The target is the protein with UniProt accession A7UA95.

Target sequence: ASLSLLSISDLVPDLQFIFFWMSNAIEILYFIQQKSPAYMQTIELMDDKAGSKESLLSATISANEEAMTILEEVIMYTFQQCVYYITKTLYVVLPGLLDCNPFGTEPSSEQCRRAAGVCVCAVCVMPEAVRRVVSVFQTTSDLLQQYQVHSEIQSQMFAYLFFFTNVSLFNQLIDKGPARGWFQRSRVLQIQASVKILLDWAKGAGHNHLAQKFFAKFCSTVTILASPPQQLSQMSWKALCAEHPSLKPVQLHRILTQYQLMAELGPLPIWQPSSEDEAYIYRTVDLLESFENH

Starting binder: SLRKRAEELIRKAQELLEKVEELIREAEEKGAPEEVEELLKEAEELAQAAKFLARLALIALERGDPEFARLLLEAAKILLDLAEELIKEAERLLE

Every structure and binding effect described here is computed, not measured.

The first mutant makes two edits in the binder's second helix, E42->V and L53->M. Once they are in the sequence, predicted affinity is probably lower. One removes a charge and the other introduces a more flexible hydrophobic side chain, but neither this mutant nor the starting design can be placed reliably on the target, so contacts can't explain the result. The starting design remains our reference, the best sequence so far.

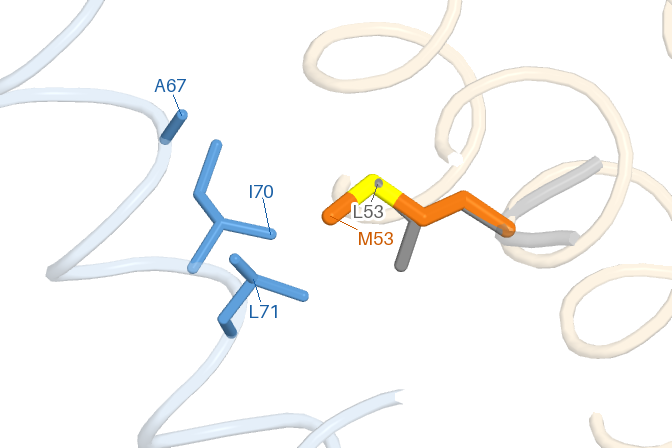
L53->M near target A67, I70 and L71, with the old binder overlaid on the new pose, the old side chain in gray, the new one in orange and target residues in blue. These views use one predicted model apiece and draw its polar contacts as dashes; the discussion ignores those that don't recur across predictions.

Farther along that helix come A60->F and R63->K. This mutant's modelled grip is probably looser than before. The edits add a bulky ring and swap one positive side chain for another, but the binding pose is still too uncertain to suggest a cause. Neither is kept.

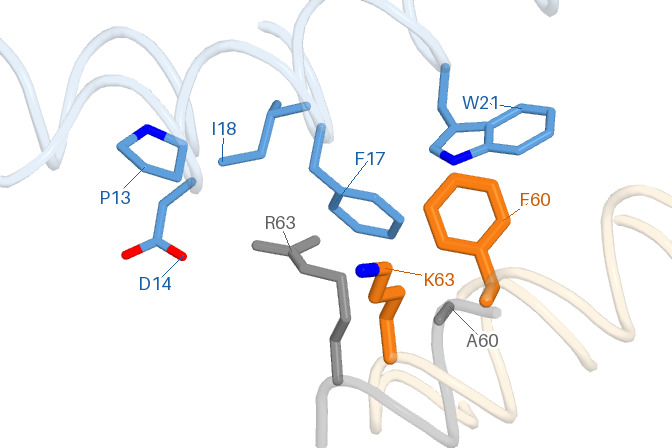
A60->F and R63->K near target P13, D14, F17, I18 and W21.

The sequence containing L56->F and F68->L is predicted to bind far more tightly, and it becomes the reference. A well-defined pose now appears. Binder F56 rests against target F20, W21 and N24, while binder L68, in the third helix, nestles among target W21, V74, Y77 and T78. Both helices thus meet the same tryptophan. Leucine may fit that largely hydrophobic patch where a rigid phenyl ring could not, though this pair alone can't assign the credit.

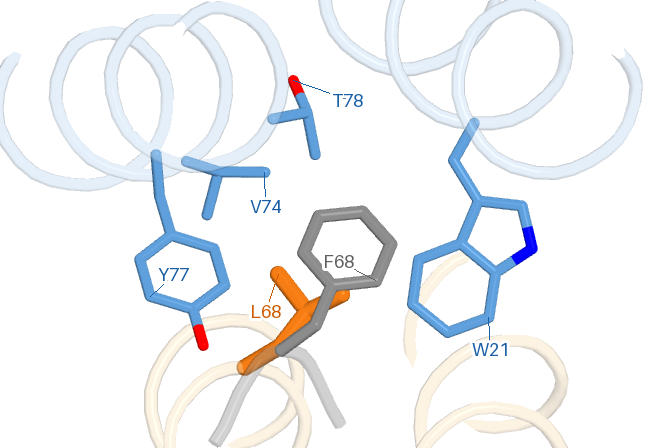
F68->L among target W21, V74, Y77 and T78.

Next, E45->Y is paired with the reversal F56->L. With both in place, affinity is expected to be higher, and both carry forward. Binder Y45, in the second helix, touches target F31 as the glutamate did, but gives up a salt bridge to target K35. Binder L56 loses target N24, keeps target F20 and W21, and adds a backbone hydrogen bond to that tryptophan. The pose survives without phenylalanine at binder position 56, which points to F68->L as the likely source of the earlier leap.

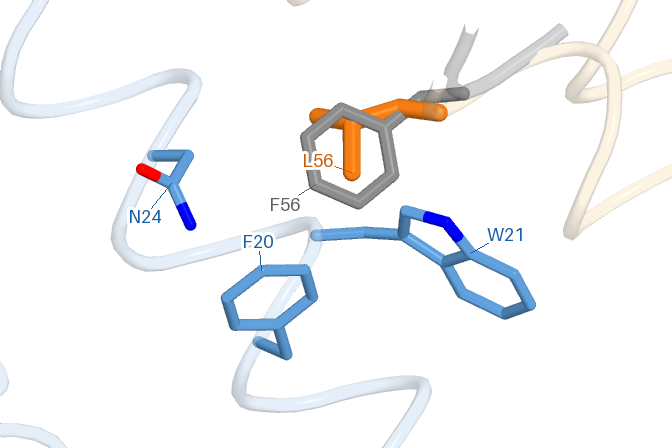
F56->L beside target F20, W21 and N24.

The Y45->E and L82->M mutant has a looser predicted grip, so the reference stands. Binder E45 still lies against target F31, with no salt bridge in this model. In the third helix, binder M82 trades leucine's contact with target T60 for one with N64, staying on A63. Binder E89 also loses its hydrogen bond to target S52. Either edit could be responsible.

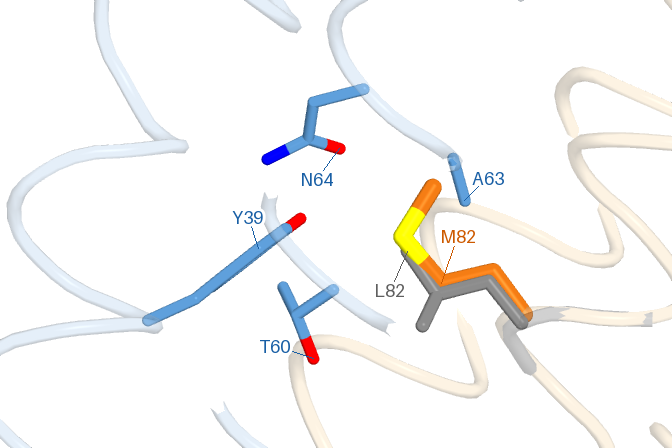
L82->M near target Y39, T60, A63 and N64.

Combining Y45->E with E85->R gives a sequence computed to bind more tightly, and it takes over as the reference. This time binder E45 both touches target F31 and pairs with the positive charge of target K35. In the third helix, binder E85 only grazed target L56, whereas R85 hydrogen-bonds to target S55 and leans on A59. These polar contacts may help. Since Y45->E has now accompanied both a loss and a gain, its partner edit seems to matter.

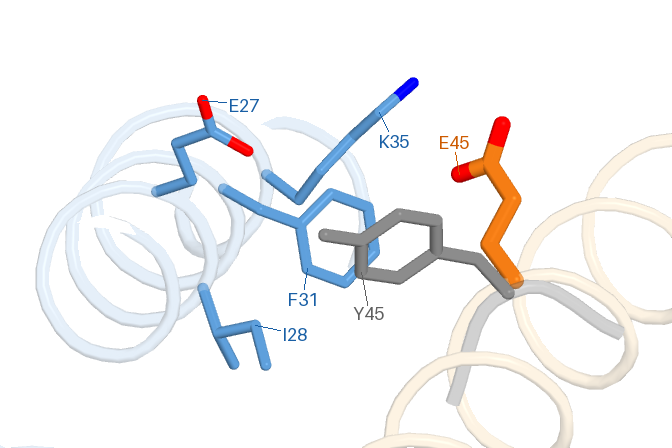
Y45->E beside target E27, I28, F31 and K35.

Once E74->R and R85->L are in the third helix, predicted affinity is about the same. Binder R74 settles against target I70, which the glutamate hardly reached. Binder L85 exchanges arginine's contacts with target S55 and A59 for hydrophobic packing on target L56. Elsewhere, binder K41 comes close to the like charge of target K35, and the backbone hydrogen bond to target W21 disappears. Gains and losses may cancel, and the edits are left behind.

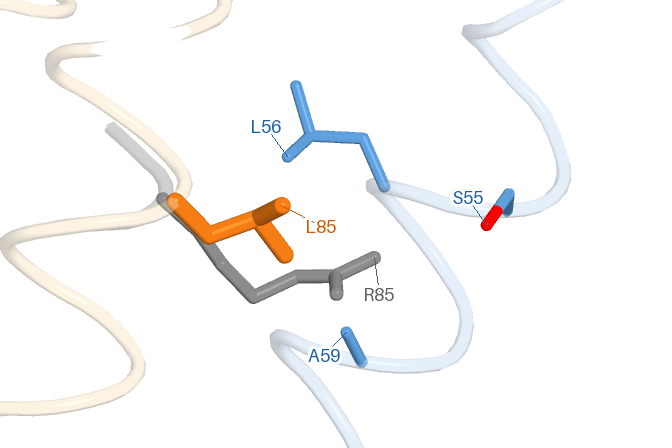
R85->L beside target S55, L56 and A59.

With I59->L and R85->E, the modelled grip is slightly tighter, enough to make a new reference. Isoleucine at binder position 59, in the second helix, touched target F17 and W21, and leucine reaches F20 as well. Moving the side chain's branch one carbon outward may suit this aromatic cluster. Meanwhile, the restored binder E85 loses the hydrogen bond to target S55 and only brushes A59, so leucine is the more plausible contributor, though it isn't tested alone.

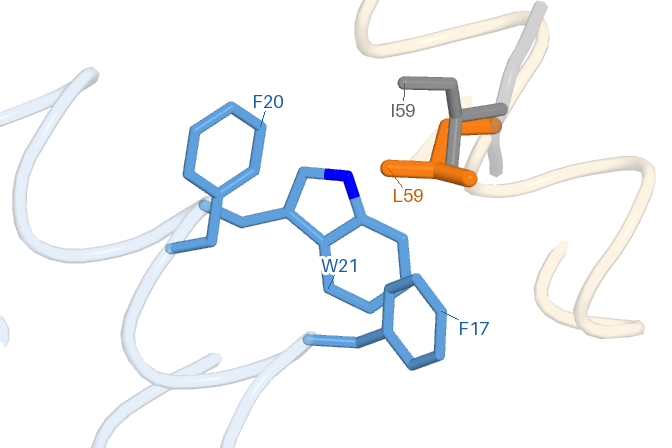
I59->L against target F17, F20 and W21.

The sequence with E85->L as its only edit is predicted to bind about as tightly as the reference, which stays. Leucine replaces a glancing contact with target A59 by packing against target L56, and binder E42 picks up a hydrogen bond to target T42. The added contacts bring no clear benefit, suggesting that binder position 85 is fairly tolerant.

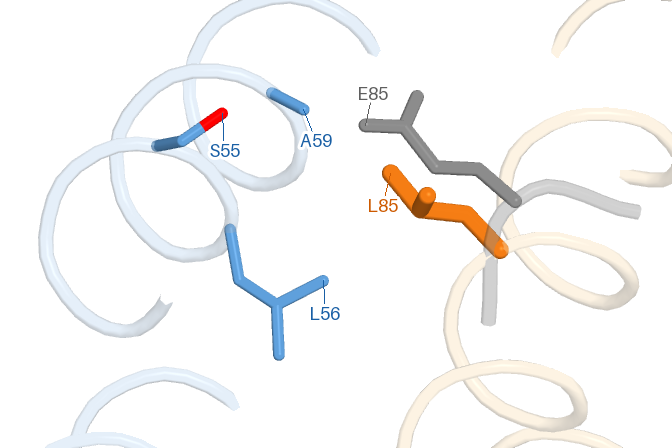
E85->L near target S55, L56 and A59.

Put L59->W into the sequence, and expected affinity is essentially unchanged. Tryptophan holds on to target F20 and W21 but loses leucine's contact with F17. An aromatic patch apparently doesn't need an aromatic partner, and the larger side chain covers no more of its residues. The reference keeps leucine.

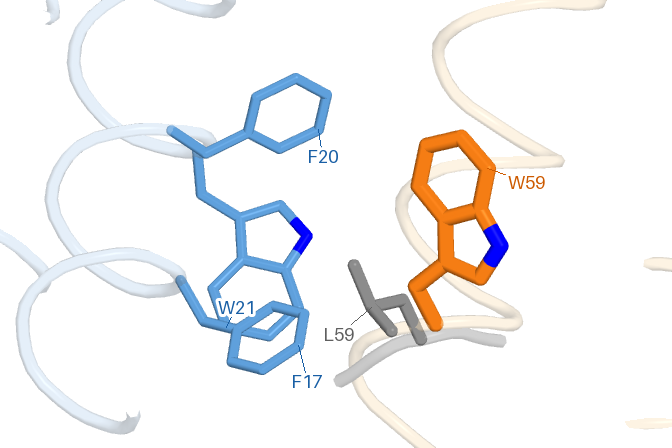
L59->W against target F17, F20 and W21.

The mutant carrying E74->R and E89->M has a looser computed grip and is set aside. Binder R74 goes beyond glutamate's faint touch on target I70, packing there and forming a salt bridge with target E73. Near the end of the third helix, binder M89 keeps target L56 and adds M46, but loses glutamate's hydrogen bond to target S52. Because E74->R was part of a neutral pair earlier, that lost bond is a reasonable suspect, although binder L71 and L79 also slip off target I70 and A67.

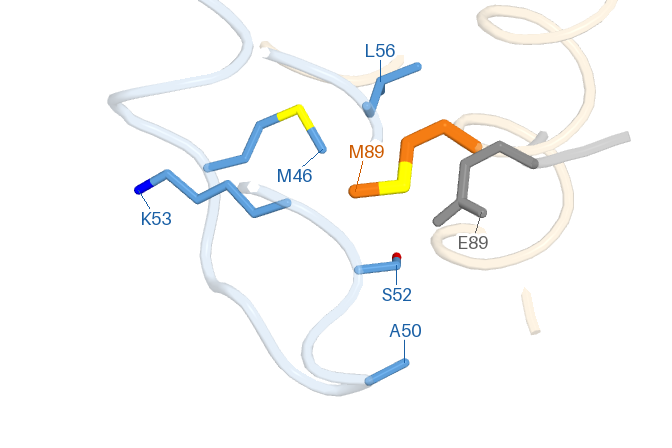
E89->M near target M46, A50, S52, K53 and L56.

The sequence containing L59->I and L82->I is predicted to bind more loosely, so neither edit is kept. Back at isoleucine, binder position 59 no longer reaches target F20. Binder I82 stays on target A63 but leaves T60 for Y39 and N64, and binder L79 loses target A67. The result fits a preference for leucine at binder position 59, though the two edits can't be separated here.

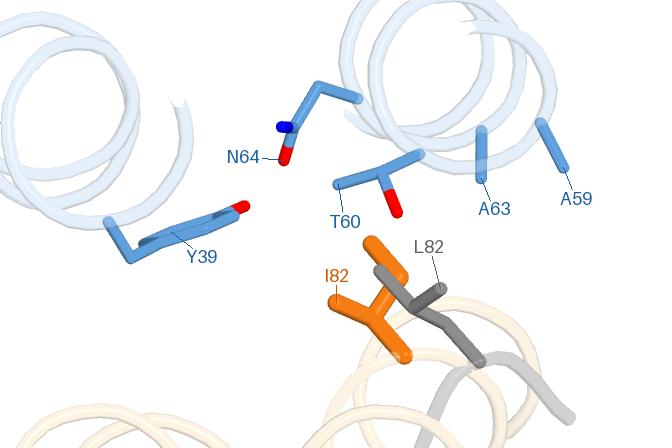
L82->I among target Y39, A59, T60, A63 and N64.

Once E42->Y, E67->R and E85->L go in together, predicted affinity is higher, and this mutant becomes the reference. Binder E42 lay against target Y39, and the longer tyrosine keeps that contact, reaches target T60 and hydrogen-bonds to N64. Binder R67, early in the third helix, still rests on target Y77 but removes a negative charge that sat close to target E73. Binder L85 again moves from skimming target A59 to packing on target L56. That edit was neutral alone, so the gain probably comes from tyrosine's reach, the relief of charge repulsion, or both.

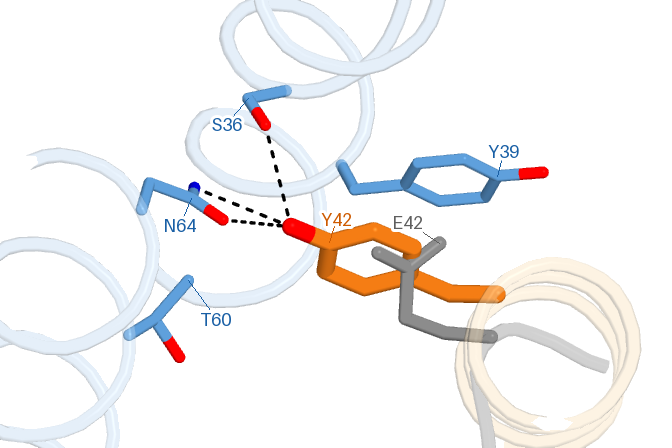
E42->Y among target S36, Y39, T60 and N64.

The E45->W mutant's modelled grip is not appreciably tighter or looser. Binder E45 touched target F31, formed a salt bridge with K35 and hydrogen-bonded to Y39. Tryptophan gives up the polar contacts and spreads across target I28, F31 and I32. Hydrophobic packing seems to roughly repay what is lost, and the reference retains glutamate.

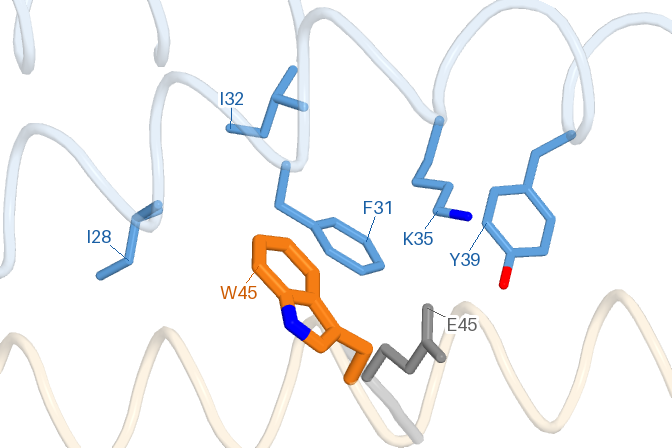
E45->W near target I28, F31, I32, K35 and Y39.

With L82->I alone, the sequence is expected to bind with much the same tightness, and the reference holds. Isoleucine keeps leucine's contacts with target T60 and A63 and adds A59, while elsewhere binder E45 loses its salt bridge to target K35. This hints that L59->I caused the drop when the two were paired, although the surrounding sequence and the contacts of binder I82 differ now.

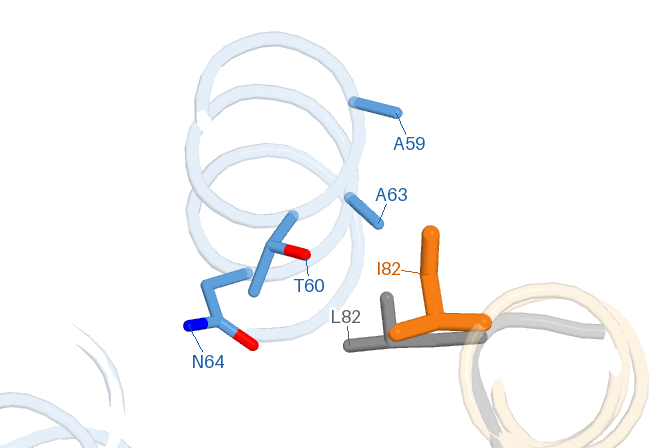
L82->I beside target A59, T60, A63 and N64.

The best design overall is therefore the mutant that introduced E42->Y, E67->R and E85->L, which also inherits I59->L and F68->L. It is predicted to bind far more tightly than the starting design, with a confidently modelled interface.

Final binder: SLRKRAEELIRKAQELLEKVEELIREAEEKGAPEEVEELLKYAEELAQAAKFLARLALLALERGDPRLARLLLEAAKILLDLAELLIKEAERLLE

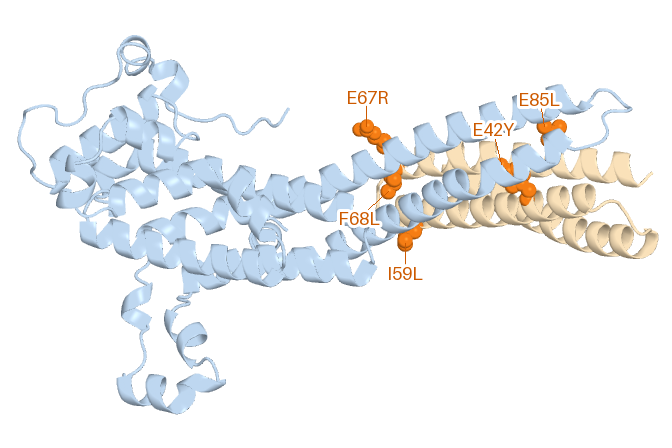
The final complex, with the target in pale blue, the binder in pale orange and side chains that differ from the start as orange spheres.

For this target, the predictions favor two binder helices presenting a leucine-rich face. The key area appears to be target W21 and its neighbors: binder L56 and L59 together cover target F17, F20 and W21, while binder L68 links that tryptophan to target V74, Y77 and T78. Leucine at binder position 68 has the strongest case, and aromatic rings at 56 and 59 show no clear advantage.

Around that face, the predictions favor well-matched polar groups: a tyrosine at binder position 42 that can reach target N64, a glutamate at 89 to hydrogen-bond with target S52, and arginine in place of glutamate at 67, near target E73. Each of these is inferred from combined edits. There is more freedom at binder positions 45 (glutamate or tryptophan), 82 (leucine or isoleucine) and 85 (glutamate or leucine).

The main thing to avoid in the binder appears to be phenylalanine at 68, with weaker evidence against isoleucine at 59 and methionine at 82 or 89. Extra bulk or hydrophobic contact does not by itself improve predicted binding, so choose each side chain for how its shape and charge fit the patch it faces.